The nanobody covered a largely helical surface of its target, a NIPSNAP domain-containing protein from Actinomycetes, and extended onto neighbouring strands and loops. Aromatic and aliphatic side chains lay there among charged and polar ones. All structures and outcomes were computed rather than measured, each effect resting on how a model rated the predicted interface.

Target sequence: MYYEIRRYRTRPGRREEWVRYMEDVVLPFQTSLGMDVTASFTDEEDEDGYVWIRRFEDEAHGKALYEAVYEHDRWKNEIGPAVHGLLLVEESVVTRVTPTPASPLR

Starting nanobody sequence: QLQLVESGGGLVQAGGSMRLSCAASGSISNYSMGWHRQAPGKQRELVAAIWDKGITYDDSVKGRFTISRDNTKNTVYLQMNSLKVEDTAVYYCARVDFGSPNWPFYWGQGTQVTVSS

Co-folded model of the target and the binder:
Amino acid sequence: MYYEIRRYRTRPGRREEWVRYMEDVVLPFQTSLGMDVTASFTDEEDEDGYVWIRRFEDEAHGKALYEAVYEHDRWKNEIGPAVHGLLLVEESVVTRVTPTPASPLR
Amino acid sequence: QLQLVESGGGLVQAGGSMRLSCAASGSISNYSMGWHRQAPGKQRELVAAIWDKGITYDDSVKGRFTISRDNTKNTVYLQMNSLKVEDTAVYYCARVDFGSPNWPFYWGQGTQVTVSS
């Protein structure tokens, strides 16, 4: 099992709009396909910063979920274009992590 | 390794038209392809992006610019009409794979577009 910590920067001044889109469209879409979303946050130091976390059981589970979401016609034709319009996609950072033995999240 | 090569930039008068091309050394199918621009002293900004049939435009270019792609030639185009002086920038072609965990992003070298009044 592992987590992805995904850090995004929105286009200047667009964070409130991004949060609405993420919560109204992206999260319901991904969770309906089986994505396990752990948490989402806004950055208190960067007014355009956004962080969210997903959980995967293993490599095969992660591959299957990526295929289900990102090969989906709705992603290709609607959601992906909207994401590209709201985020500075080139500034995104994705960190794969594993819980430590005493981590509350397992 | 993927290479992206832009062409078609140059000098044009305001109100004019120009077409940019981006030739990729590999497949562009199933990727997000885009045009970004950077004006002097400004941050690089998205102009337009295209998936198979999904397209997004920055509000400043809607109705004036058209992005398109030819997957058989691995080429992306930007048709720019009704050009304004504020469209002056270096234009960069980019590819991103949202299907990969780390969102690998690849840039071309850029092509200069200069719009004179």
């Amino acid at each position: 099992m592992y987590y992805e910590i995904r850090r995004y920067r929105t286009r200047p001044g667009r964070r409130e709009e991004w949060v609405r889109y993420m919560e109204d469209v992206v999260l319901p879409f991904q969770t309906s396909l089986g994505m396990d979303v752990t948490a989402s946050f806004t950055d208190e130091e960067d007014e355009d910063g956004y962080v969210w976390i997903r959980r995967f059981e293993d490599e095969a589970h992660g591959k299957a979920l990526y295929e289900a979401v990102y090969e989906h016609d709705r992603w290709k034709n609607e959601i992906g274009p909207a994401v590209h319009g709201l985020l500075l996609v080139e500034e995104s950072v994705v960190t794969r992590v594993t819980p430590t033995p005493a981590s509350p999240l397992r | 390794q993927l290479q992206l090569v832009e062409s078609g930039g140059g000098l044009v008068q305001a109100g004019g038209s120009m077409r940019l091309s981006c030739a990729a050394s590999g497949s562009i199918s199933n990727y997000s392809m885009g045009w970004h621009r950077q004006a002097p002293g400004k941050q690089r900004e998205l102009v337009a992006a295209i998936w198979d049939k999904g397209i997004t435009y920055d509000d400043s270019v809607k109705g004036r610019f058209t992005i398109s792609r030819d997957n058989t030639k691995n080429t992306v185009y930007l048709q720019m009409n009704s050009l304004k002086v504020e469209d002056t920038a270096v234009y960069y072609c980019a590819r991103v794979d949202f299907g990969s965990p780390n969102w690998p992003f690849y840039w071309g070298q850029g092509t200069q577009v200069t719009v004179s009044s």

Residues were numbered sequentially along each chain, not by an antibody scheme. At the start, N30 and S32 of CDR1 were hydrogen bonded to target K76 and H84, respectively. In CDR2, W51 lay across target K76, G80, P81 and H84, and D52 formed a salt bridge with K76. CDR3 placed F98, P101, W103 and F105 against a patch that included target Y8, Y66, W75, L87 and V89. Each round altered the best design so far, called the reference, and was compared with it.

Round 1 made the substitution V96F in CDR3, where valine had only grazed target H84 and V89. The variant was a better predicted binder and became the reference. The phenylalanine rested against V89, plausibly because its larger side chain could reach this hydrophobic surface. Elsewhere, binder T56 shifted from target P81 to H84, while binder N30 and F98 lost their contacts with target K76 and V89, respectively.

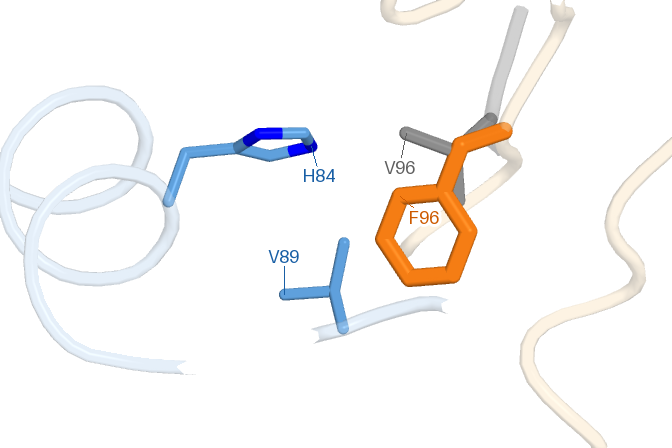
V96F beside target H84 and V89, with the old side chain in gray, the new one in orange and target residues in blue. In every panel, a dashed line is a polar contact in that particular model; a bond that most other predictions lack is treated as absent in the text.

Round 2 tested G54Y at a CDR2 glycine on the fringe of target K76 and P81. The calculation strongly disfavored it, and the complex could not be modelled with confidence. The loop may have needed the small size or backbone freedom of glycine.

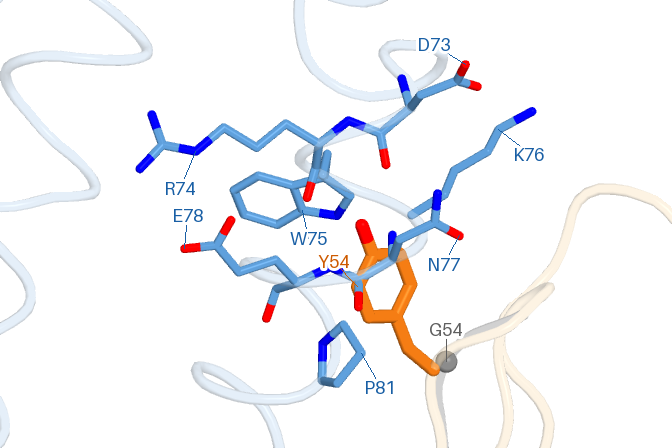
G54Y laid onto the reference pose, near target K76, N77 and P81.

In round 3, W51L replaced the CDR2 tryptophan that covered target G80, P81 and H84. Predicted affinity was much higher, and the substitution was carried forward. The leucine leaned on target K76, and binder T56 gained a hydrogen bond to the backbone of target P81. A smaller hydrophobic group probably let CDR2 settle more comfortably against the helical surface, where the aliphatic stem of a lysine can serve as a packing partner.

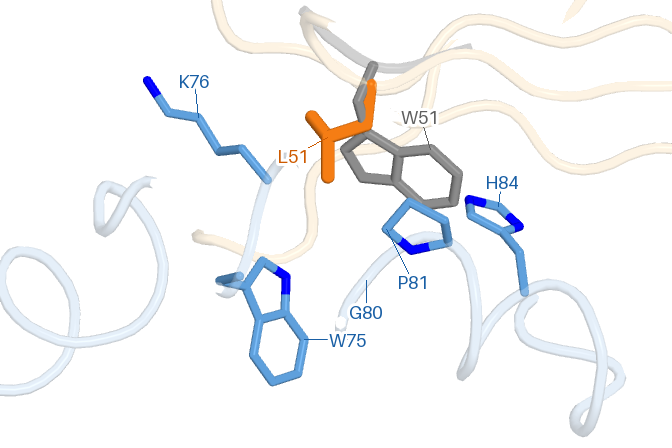
W51L with target K76, G80, P81 and H84.

Round 4 combined N102S/W103N in CDR3. N102 had made only marginal contact with target S92 and V94, whereas W103 sat among target Y8, L87, V89 and S92. The pair greatly underperformed in silico, and no reliable binding mode emerged. Removing a large ring from a mostly hydrophobic site was the likelier cause, although the two substitutions were not separated.

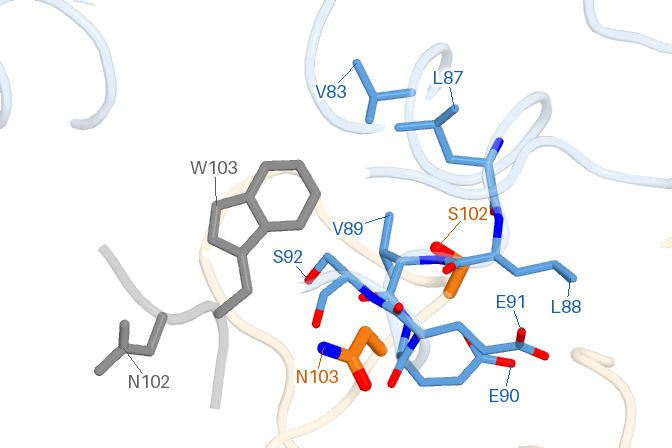
N102S/W103N laid onto the reference pose, near target L87, V89 and S92.

Round 5 introduced S100T at a CDR3 serine that lightly brushed target Y66. Predicted affinity was essentially unchanged, and the reference was retained. Threonine made the same faint contact, suggesting that its added methyl group had little to engage.

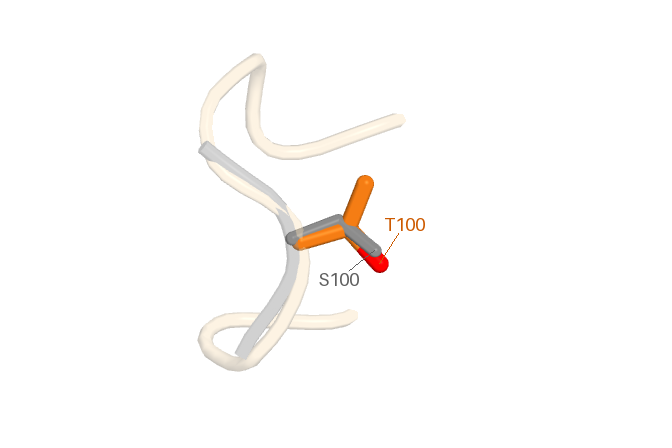
S100T, with no target residue close enough to be drawn.

Round 6 applied I55T/F96V. I55 in CDR2 had scarcely reached target P81, and F96, now returned to valine, had lain against target H84 and V89. This combination was favored by the calculation and became the reference. T55 remained peripheral and V96 only skimmed H84, but binder L51 now also met target G80 and P81, and binder T56 exchanged its hydrogen bond to P81 for packing. Better seating of CDR2 may have been responsible, though neither substitution could be credited alone.

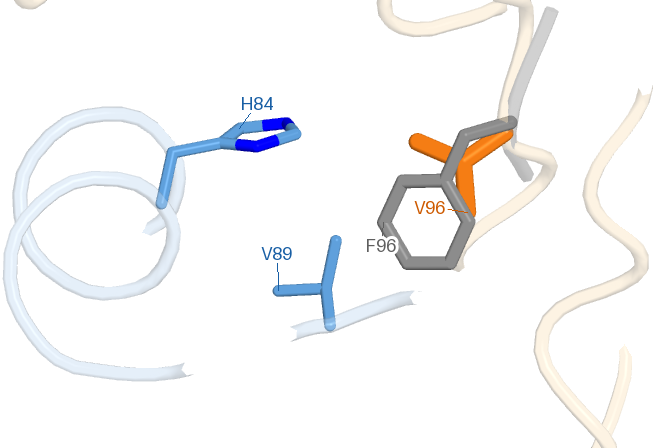
F96V with target H84 and V89.

In round 7, P101L altered the CDR3 proline that packed against target Y66 and hydrogen bonded through its backbone to target R6. The variant was a far poorer predicted binder and could not be placed reliably on the target. A change in loop shape was possible, but there were no dependable contacts to explain the result.

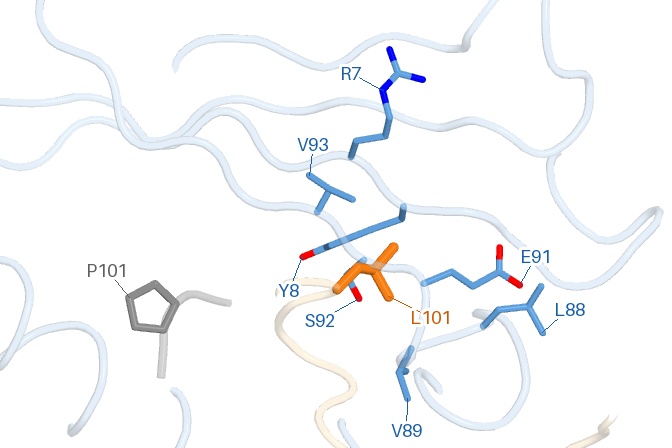
P101L laid onto the reference pose, near target Y8, V89 and S92.

Round 8 made S32Y/P101I, changing both the CDR1 serine bonded to target H84 and the proline beside target R6 and Y66. Predicted affinity was much lower. Y32 bonded to the backbone of target G80 and spread over G80, P81 and H84, while I101 kept the backbone bond to R6 and met target E4, V94 and R96. However, binder L51 lost G80 and P81, and binder F98 lost target V83. The tyrosine may have crowded out the leucine, but its effect was not isolated.

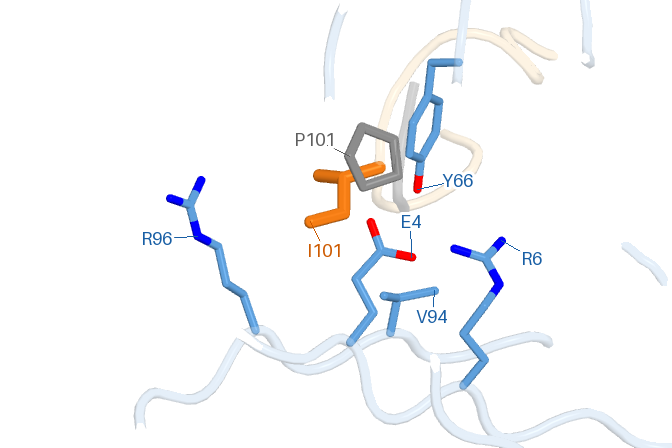
P101I among target E4, R6, Y66, V94 and R96.

Round 9 tested F105D in CDR3, where the phenylalanine lay on target V89 and E90. It was heavily disfavored by the calculation. The aspartate found no consistent partner, binder P101 moved from target R6 and Y66 to V94, and binder W103 lost target L87. Giving up hydrophobic packing while placing a negative charge near E90 probably disturbed much of the loop.

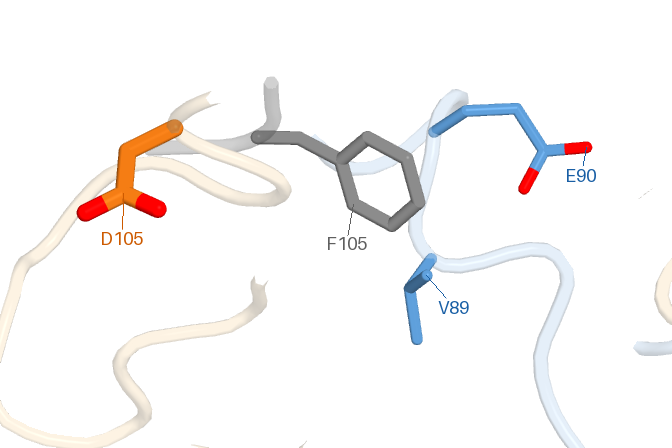
F105D with target V89 and E90.

In round 10, S32Q lengthened the CDR1 side chain that hydrogen bonded to target H84. The variant underperformed in silico. Glutamine touched H84 without that bond, and although binder H36 gained one to the same histidine, binder F98 lost contact with H84 and binder L51 with target G80. A short side chain seemed to suit this crowded spot better.

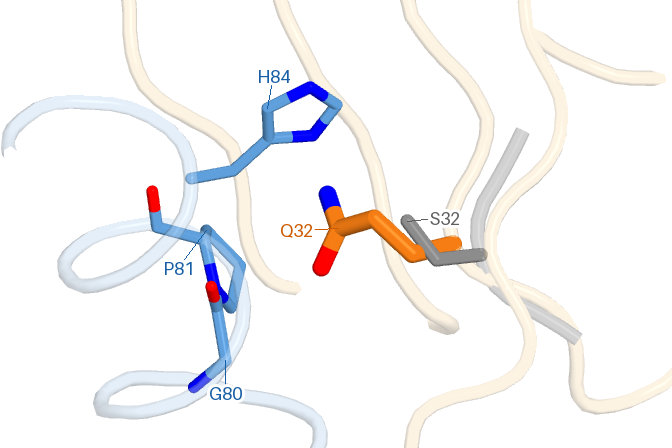
S32Q beside target G80, P81 and H84.

Round 11 returned to the phenylalanine over target V89 and E90 with F105R. The result was a poorer predicted binder. Arginine lay along E90 and hydrogen bonded to its backbone and to target S92, but no longer covered V89. Its positive charge and long stem may explain why it cost less than aspartate, yet the polar contacts apparently did not repay the lost hydrophobic one.

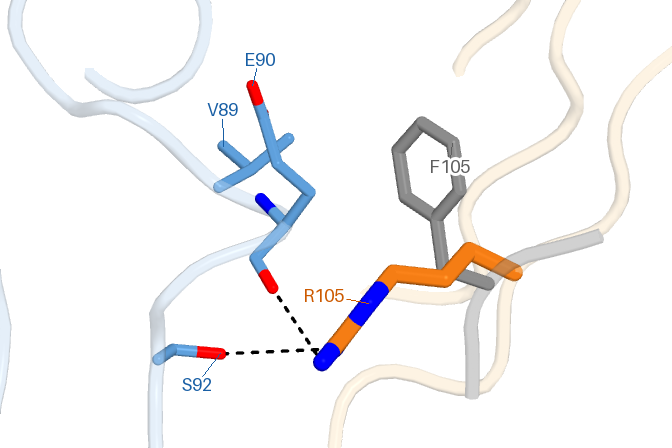
F105R with target V89, E90 and S92.

Round 12 combined D52E/P101R. In the reference, D52 of CDR2 rested against target K76, and P101 contacted target R6 and Y66. The calculation had no clear preference, so the reference stood. E52 stayed on K76, while R101 preserved the backbone bond to R6 and traded Y66 for target E4 and V94. Proline was therefore replaceable in this pairing, perhaps because arginine suited the acidic E4.

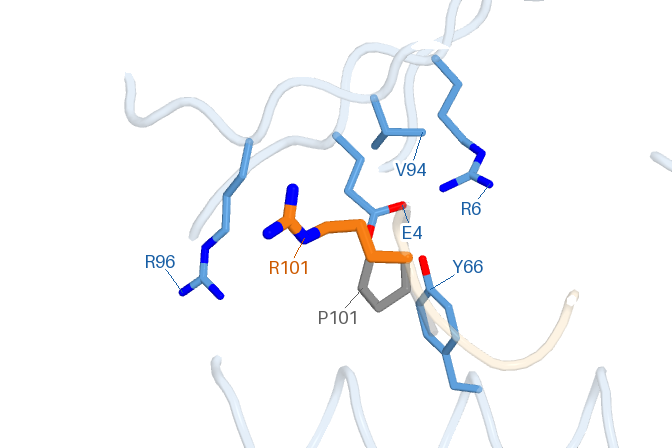
P101R among target E4, R6, Y66 and V94.

Round 13 made G54S, at the CDR2 glycine lying just within reach of target K76, N77 and P81. Predicted affinity fell sharply. Serine packed against N77 and bonded to its backbone, but its neighbours let go: binder D52 lost K76, binder K53 lost a backbone hydrogen bond to N77, and binder T56 lost P81. Even a small side chain thus appeared to distort the loop.

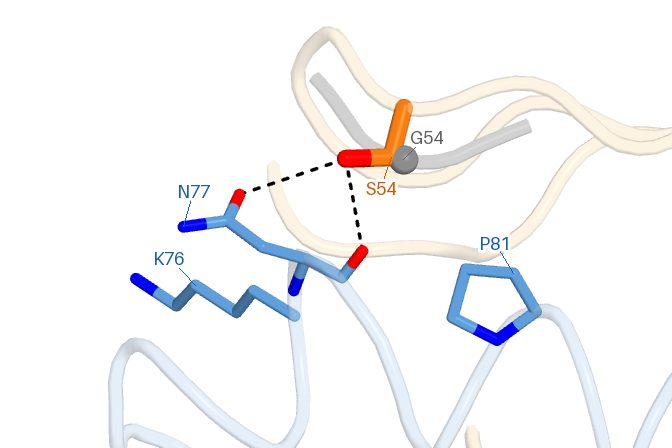
G54S beside target K76, N77 and P81.

In round 14, F105V put a smaller hydrophobic residue in place of the ring on target V89 and E90. The variant performed about equally in silico and was not adopted. Valine maintained both contacts, which suggested that nonpolar packing mattered more here than aromaticity.

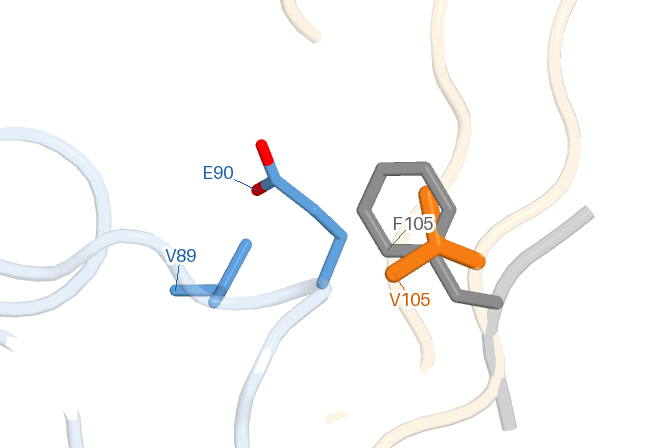
F105V with target V89 and E90.

Round 15 tested L51V/W103E. The leucine had spanned target K76, G80 and P81, and the tryptophan had nestled among target Y8, L87, V89 and S92. The calculation strongly disfavored the pair and yielded no trustworthy arrangement of the complex. A carboxylate would be expected to suit the tryptophan's hydrophobic site poorly, though shortening residue 51 may also have contributed.

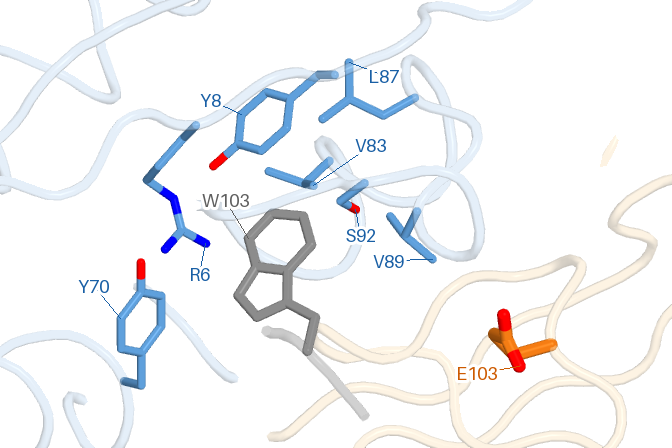
W103E laid onto the reference pose, near target Y8, L87, V89 and S92.

Round 16 introduced V96E/F105Y in CDR3, at the valine that skimmed target H84 and the phenylalanine on target V89 and E90. This was a much poorer predicted binder. E96 hydrogen bonded to H84 and packed against H84 and V89, and Y105 retained the phenylalanine's partners, while binder W103 lost target L87. These contacts hardly explained so large an effect, but partial burial of the glutamate's charge was one possibility.

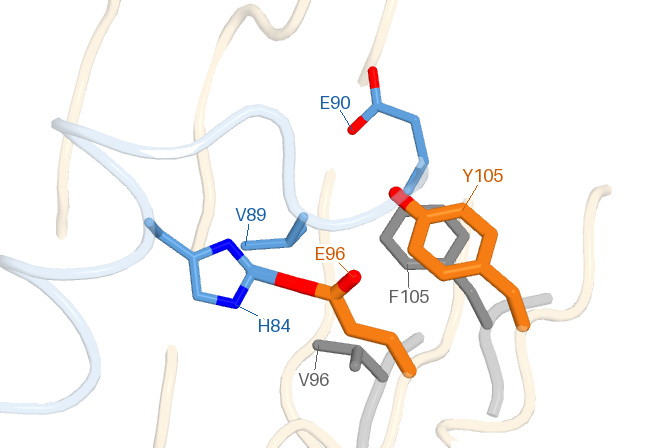
V96E/F105Y with target H84, V89 and E90.

Round 17 applied G99I/F105N, changing a CDR3 glycine at the margin of target Y66 and Y70 along with the ring covering target V89 and E90. The variant underperformed by a wide margin in silico. I99 reached Y70, whereas N105 kept E90 but not V89. Uncovering V89 echoed the aspartate and arginine variants, although reduced flexibility at residue 99 could also have mattered.

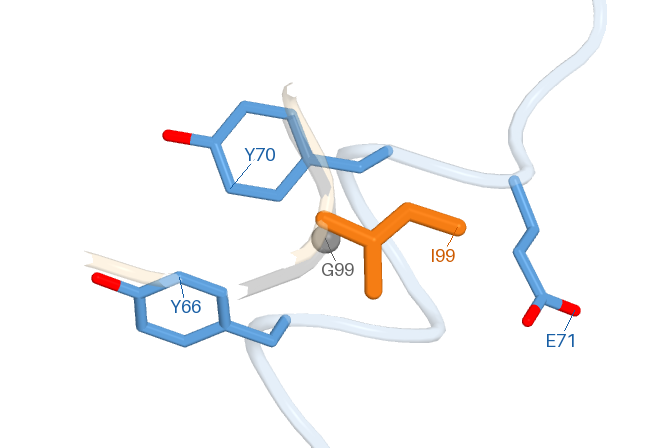
G99I beside target Y66, Y70 and E71.

Round 18 examined G54Y again, now in the reference carrying L51, T55 and V96, where the glycine lightly touched target K76, N77 and P81. Predicted affinity was far lower. The tyrosine lay against N77, but binder K53 lost its backbone hydrogen bond to that residue, as it had with serine. The shared loss suggested that glycine permitted the loop geometry needed for this bond.

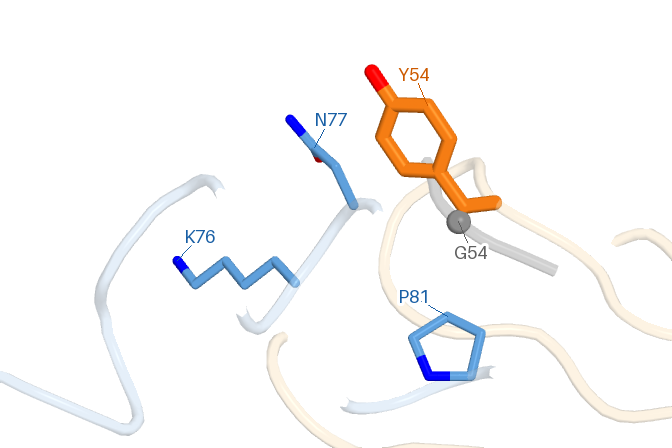
G54Y with target K76, N77 and P81.

The best design overall came from round 6. It differed from the start by W51L/I55T and was a far better predicted binder, with a confidently modelled interface.

Final nanobody sequence: QLQLVESGGGLVQAGGSMRLSCAASGSISNYSMGWHRQAPGKQRELVAAILDKGTTYDDSVKGRFTISRDNTKNTVYLQMNSLKVEDTAVYYCARVDFGSPNWPFYWGQGTQVTVSS

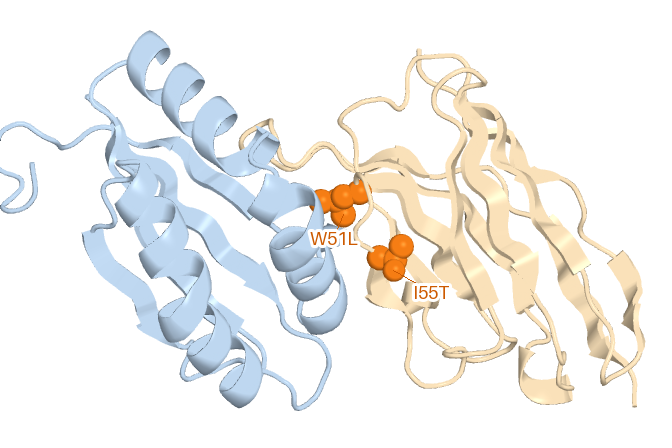
The whole final complex, with the target in pale blue, the binder in pale orange and the side chains that differ from the start as orange spheres.

The predictions favored a binder that combined a hydrophobic CDR3 with compact residues against the target's helical stretch from K76 to H84. In CDR3, F98 covered target W75, V83, H84 and V89 but was never varied. W103 occupied the site around target Y8, L87 and V89, and both variants that made it polar were strongly disfavored, though each carried another substitution. Binder position 105 was best served by a nonpolar side chain on target V89, either phenylalanine or valine, and charge of either sign lowered predicted affinity. Proline was the safest choice at binder position 101, with arginine tolerated alongside D52E and leucine best avoided.

On the helical side, the calculation preferred leucine to tryptophan at binder position 51, a short serine at 32 to hydrogen bond with target H84, and glycine at 54. It argued against enlarging residue 32 or 54, where new contacts came at the expense of those that other binder residues already made.